# Designing a minibinder against a DUF4440 protein

A glutamate on a loop stood out at this site on the target, a DUF4440 domain-containing protein from Chitinophagaceae, because the starting binder met both its charged side chain and its backbone. That binder was an 89-residue helical miniprotein. No binder here was made or tested, and all structures and binding effects were predictions.

Target sequence: MKNWILLLLICFAVPAFAQNSNEQQILTMLDAQVKEWNKGNIAGYMHGYWENDSLLFIGSNGPRYGYTTTLKRYQQAYPDKAHMGTLTSTITSMKQLSPEYYFIVGKWALKRSAGNVSGSYTLLLRKINDVWVIVCDHSS

Starting binder: SSSSPGETLAEVLEEVIAGMSPEQQEAVKSAVGPEIWRKLESQTNAEVREFLRRRASYTMELYKSGAISEEQLIRALKGTVEEAVERNQ

Folding the sequences together gives this model.
Amino acid sequence: MKNWILLLLICFAVPAFAQNSNEQQILTMLDAQVKEWNKGNIAGYMHGYWENDSLLFIGSNGPRYGYTTTLKRYQQAYPDKAHMGTLTSTITSMKQLSPEYYFIVGKWALKRSAGNVSGSYTLLLRKINDVWVIVCDHSS
Amino acid sequence: SSSSPGETLAEVLEEVIAGMSPEQQEAVKSAVGPEIWRKLESQTNAEVREFLRRRASYTMELYKSGAISEEQLIRALKGTVEEAVERNQ
């Protein structure tokens, strides 16, 4: 008989949103991305994204397609820890659109010796092979 | 990442799951099944190996963190393996 409740696994960003197993998985995935970024591991951060040529990332320079293209852009824009800084992410809205799709709105901030930057994001998540991944990211 | 010539997709998967209990490793191999496993043993495409390594390793981390159950882990590994075999065409 278990003496502990596994539900004590923590949803740090927005506890009120983590009301089911899908939301818990999504929040844990997004938290894992933040942890990988803060280790300086852009490749690990990218594991939350759909590894497909149809991945959509929209930044200040407009839409770009593909996992490999997005990874390259991150590596070029953030060549070292001075530019990567310390990432924080705050989810402000989490809406299930269907059994296989979620829409998320949040804010990001980088505390950097190269100068602080911040903005907002929207994410479209899809459940692929029982794992939630980002299929569209619009960050500004 | 550079990859070893001759490394098979089966060897990649075996490396990823090596930290699981023997019972769990057998459950993964059983879920994949003999037909797909045979394909894994014969396929060596470097890009597909790295795809499999990345996705399977990430799925394992979700399991270790408690984000997914063992049942979900096994289904996700099976689906990822099937996708890897499909990409090798």

The glutamate was target E51. From the binder's fourth helix, F51, R54 and R55 lay against it, while R55 and Y58 met target H47 and L62 met target V131. The following loop reached target Q25 and T28, and the fifth helix reached target N129, D130 and the E51 backbone.

Each mutant carried one swap in the binder and was compared with the parent sequence, meaning the best design up to that point.

## 1. S65H

Binder S65, on the fourth helix, only grazed target T28. S65H was expected to weaken binding, and the parent sequence was kept. The mutant could not be placed on the target with confidence, so its contacts were unknown. A rigid ring may have fitted poorly beside T28.

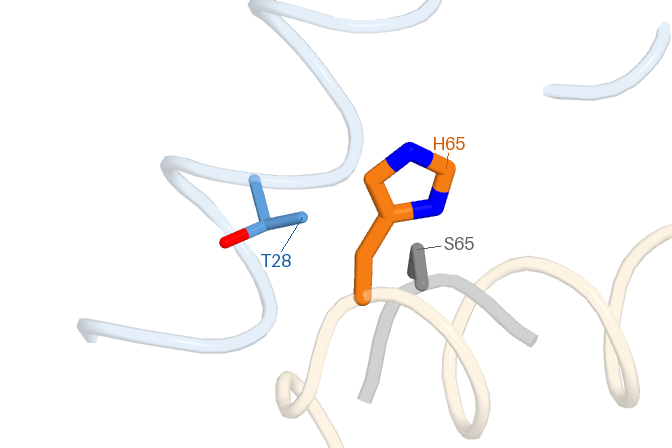
Binder S65H beside target T28, with the old side chain in gray, the new one in orange and target residues in blue. Here and below, any dashes link polar atoms that lie close in one sampled model; the text goes by what most predictions agree on, which may be fewer bonds.

## 2. G79R

Binder G79, on the fifth helix, lightly touched target N129. Relative to the parent sequence, G79R greatly weakened the predicted association and was dropped. No reliable bound arrangement emerged. Glycine lets a helix approach another surface closely, and arginine probably needed more room than this spot offered.

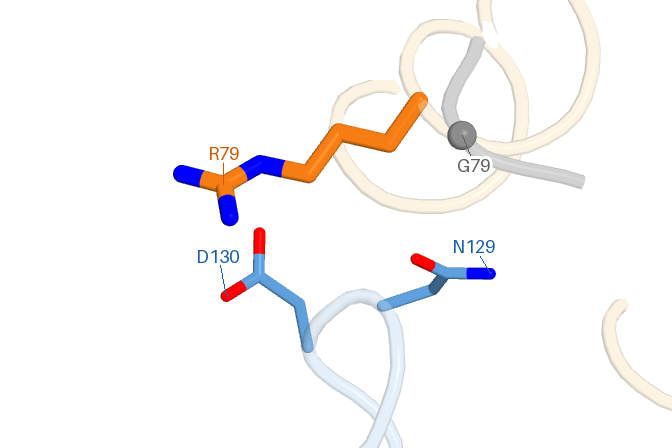
Binder G79R with target N129 and D130.

## 3. E83D

Binder E83, also on the fifth helix, formed a hydrogen bond with target N129. E83D left predicted binding essentially unchanged and was not adopted. Aspartate, one carbon shorter, kept the negative charge but only brushed N129, suggesting that the hydrogen bond itself contributed little.

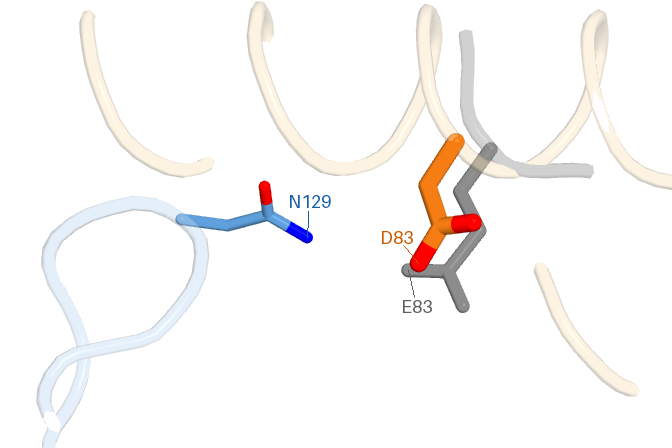
Binder E83D with target N129.

## 4. E50G

Binder E50, on the fourth helix, had no lasting contact with the target. E50G was expected to improve binding, and the mutant became the parent sequence. Glycine made no steady contact either, so contacts did not explain the gain. Removing a negative charge may have suited a site containing the acidic target residues E51 and D130.

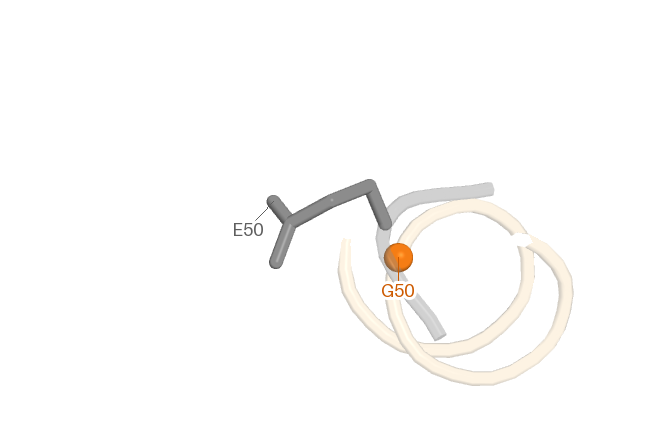
Binder E50G, with no target residue close enough to draw.

## 5. A76P

Binder A76, on the fifth helix, sat in light contact with target N129, D130 and V131. Compared with the parent sequence, A76P sharply weakened the modelled association and was discarded. Its position on the target became uncertain. Proline lacks the backbone NH that helical hydrogen bonding requires, so it may have distorted the helix facing this loop.

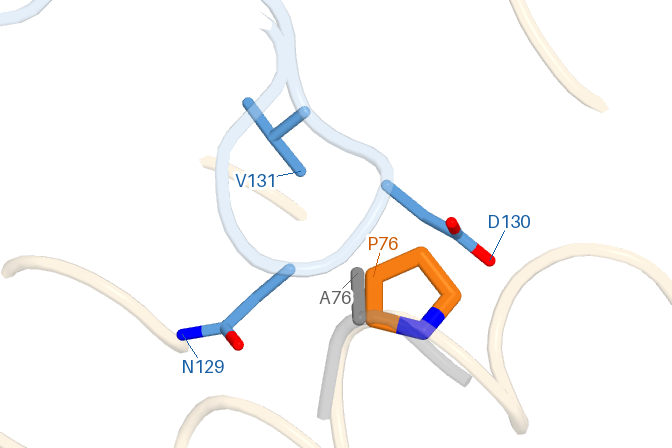
Binder A76P with target N129, D130 and V131.

## 6. R87K

Near the end of the fifth helix, binder R87 donated a hydrogen bond to the backbone of target E51. R87K weakened predicted binding to the target, so arginine stayed. Lysine kept the positive charge but lost the bond and scarcely reached E51. Arginine's greater reach and broad guanidinium group probably mattered more than charge alone.

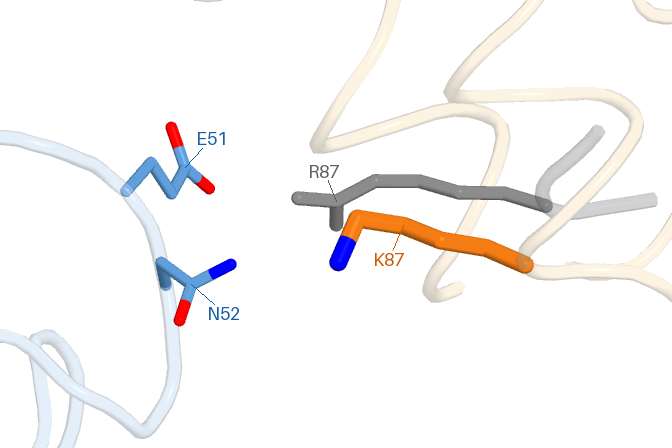
Binder R87K with target E51 and N52.

## 7. E61Y

Binder E61, on the fourth helix, made no persistent target contact. E61Y was expected to improve binding and joined E50G in the parent sequence. The tyrosine rested against target A32. Binder Y58 also gained contact with target M29 and V131, and binder L62 with target Q25. Alanine's small side chain leaves a surface that a ring can cover, and covering it may have seated the whole helix more snugly.

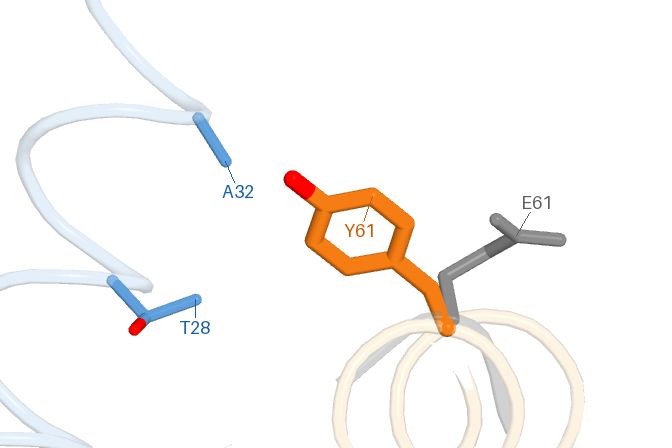
Binder E61Y with target T28 and A32.

## 8. A67H

Binder A67, in the loop between the fourth and fifth helices, nestled against target Q25 and T28. Relative to the parent sequence, A67H greatly weakened the predicted association and was rejected. Histidine kept T28 but lost Q25, while binder Y58 left target V131 and binder L62 left target Q25. The larger side chain seemed to wedge the neighboring helix away.

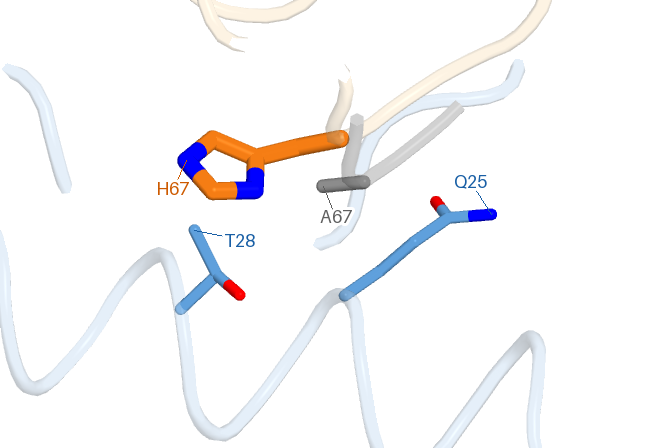
Binder A67H with target Q25 and T28.

## 9. E83H

Binder E83 still held its hydrogen bond to target N129. E83H severely weakened predicted binding, and glutamate was retained. Histidine found no steady partner, binder R75 no longer lay against target D130, and binder R87 lost its bond to the target E51 backbone. Since aspartate had been tolerated, the likelier cause was the ring's bulk or the missing negative charge, which may have helped position the nearby binder arginines.

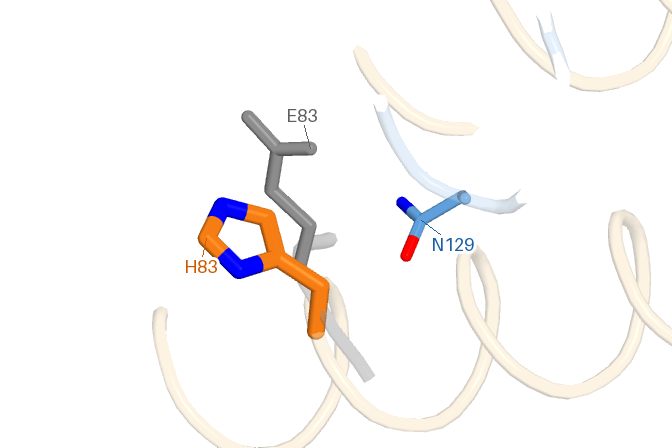
Binder E83H with target N129.

## 10. S30E

Binder S30 lay on the second helix, clear of the target. S30E was expected to leave binding about as it was, and the parent sequence stood. Glutamate also stayed out of contact, and its charge was presumably too remote to matter.

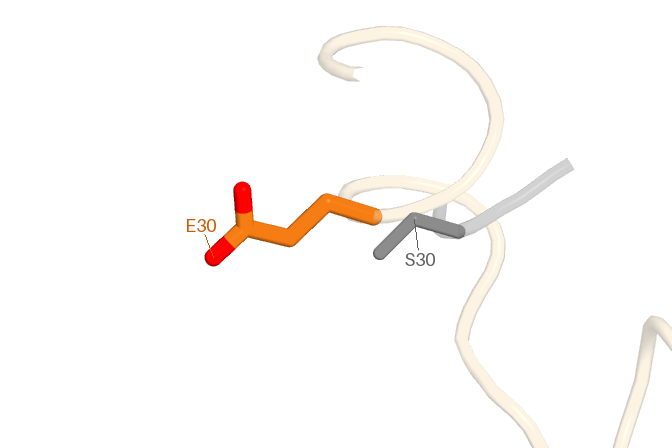
Binder S30E, with no target residue near enough to show.

## 11. S65E

Binder S65 still made only glancing contact with target T28. Compared with the parent sequence, S65E strengthened the computed association and was carried forward. Glutamate settled against T28. Its flexible chain could plausibly lie along the threonine in a way that histidine's ring could not, although histidine had been tried in an earlier parent sequence.

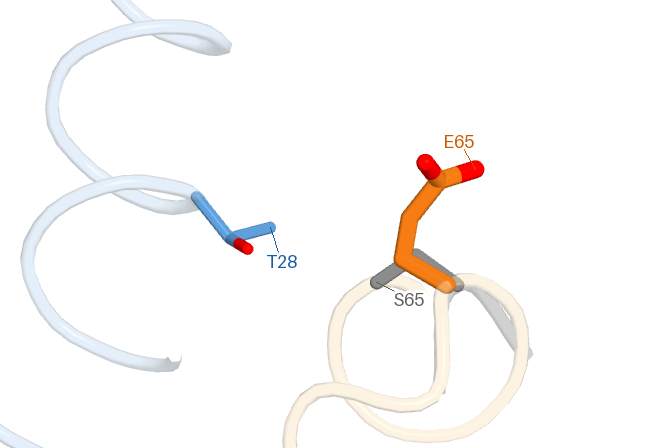
Binder S65E with target T28.

## 12. I68L

Binder I68, in the loop, leaned against target Q25. I68L strengthened predicted binding to the target and entered the parent sequence. Leucine only skimmed target Q25 and D130, so the contacts offered no clear explanation. Moving the side chain's branch away from the backbone may have eased the loop's shape.

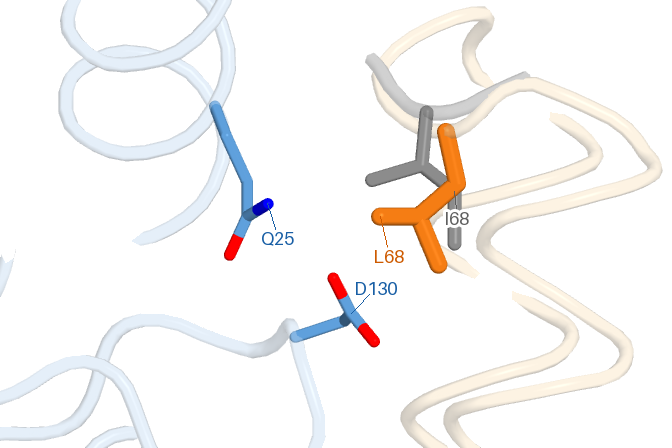
Binder I68L with target Q25 and D130.

## 13. F51Y

Binder F51, on the fourth helix, lay against target E51. F51Y was expected to make little difference to binding and was not kept. Tyrosine preserved the contact, which suggested that the shared ring did the work and the hydroxyl added little.

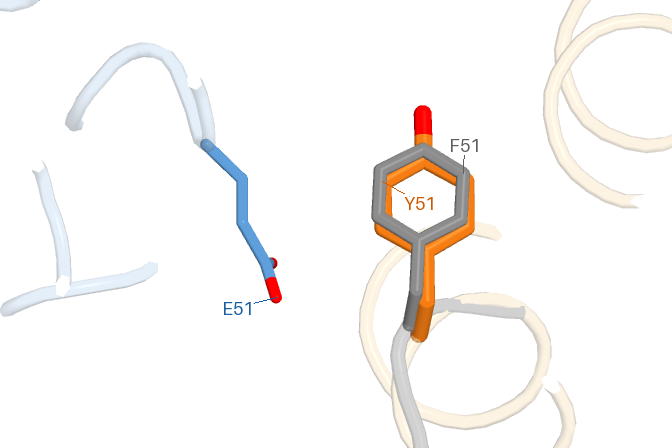
Binder F51Y with target E51.

## 14. A76P

The proline swap recurred in the updated parent sequence, where binder A76 still grazed target N129, D130 and V131. A76P weakened the predicted association, less drastically than before, and was again set aside. This time proline pressed against target D130 and V131, and binder Y58 regained a contact with target M29 that had lapsed. The added contacts apparently could not offset the strain of a proline within the helix.

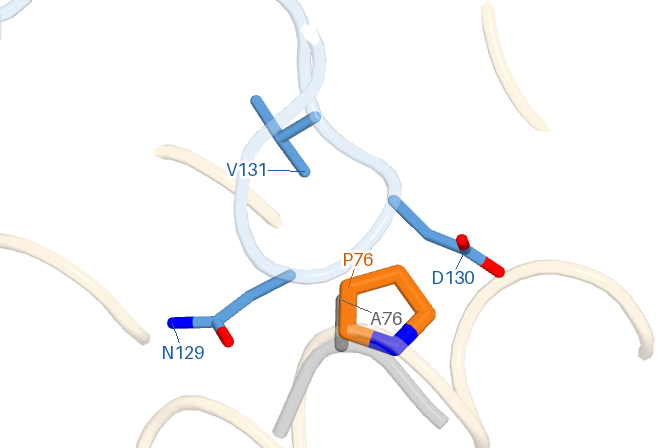
Binder A76P in the updated parent sequence, with target N129, D130 and V131.

## 15. S1N

Binder S1, at the amino terminus, had no regular contact with the target. S1N left predicted binding much the same and was not adopted. Asparagine was likewise unengaged, as suited a polar exchange on a probably flexible tail.

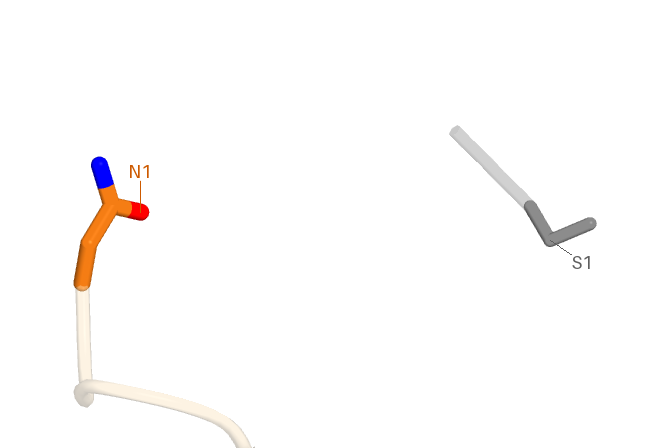
Binder S1N, with the old binder laid onto the new pose and no target residue close enough to draw.

## 16. A67L

Binder A67 remained tucked against target Q25 and T28. A67L was expected to weaken binding greatly, so alanine stayed. Leucine kept both contacts and added target Q24, but binder R55 lost its hydrogen bond to the target H47 backbone and its contact with target E51. As with histidine, extra bulk here probably shifted the fourth helix.

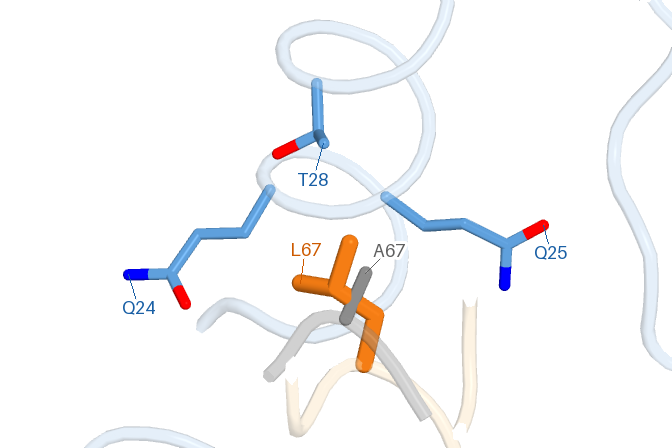
Binder A67L with target Q24, Q25 and T28.

## What this target wants from a binder

The best design combined E50G, E61Y, S65E and I68L. It was predicted to bind far better than the starting binder, with a confidently modelled interface.

Final binder: SSSSPGETLAEVLEEVIAGMSPEQQEAVKSAVGPEIWRKLESQTNAEVRGFLRRRASYTMYLYKEGALSEEQLIRALKGTVEEAVERNQ

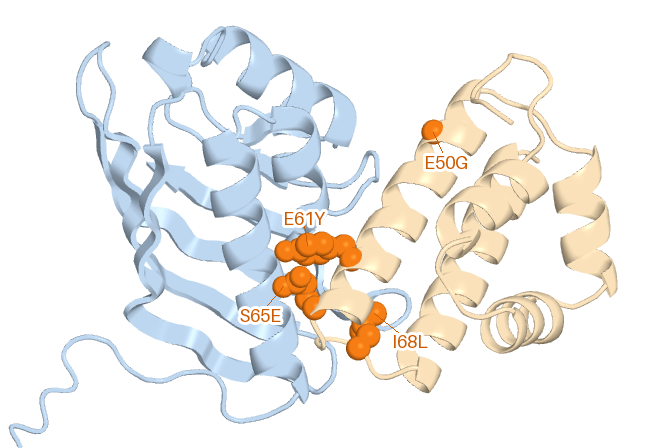
The final complex, with the target in pale blue, the binder in pale orange and side chains that differ from the start as orange spheres.

The predictions favored arginines facing the target's acidic loops. Binder R54 and R75 formed salt bridges with target E51 and D130, respectively, while R55 and R87 bonded to the backbones of target H47 and E51. Only R87 was varied, and lysine fell short.

They also favored rings and nonpolar side chains along the binder's fourth helix: phenylalanine or tyrosine at 51 against target E51, tyrosine at 61 over target A32, and the unvaried Y58 against target H47 and V131 and L62 against target Q25 and V131. Glutamate suited binder position 65, beside target T28. Glycine at 50 and leucine at 68 were preferred for less certain reasons.

Close approaches favored small residues, namely binder A67, A76 and G79, and position 83 accepted either acidic side chain. The swaps to avoid were bulky residues at 67 or 79, proline at 76, and histidine at 65 or 83. Extra local contact did not improve predicted binding when it appeared to strain a helix or displace the rest of the interface.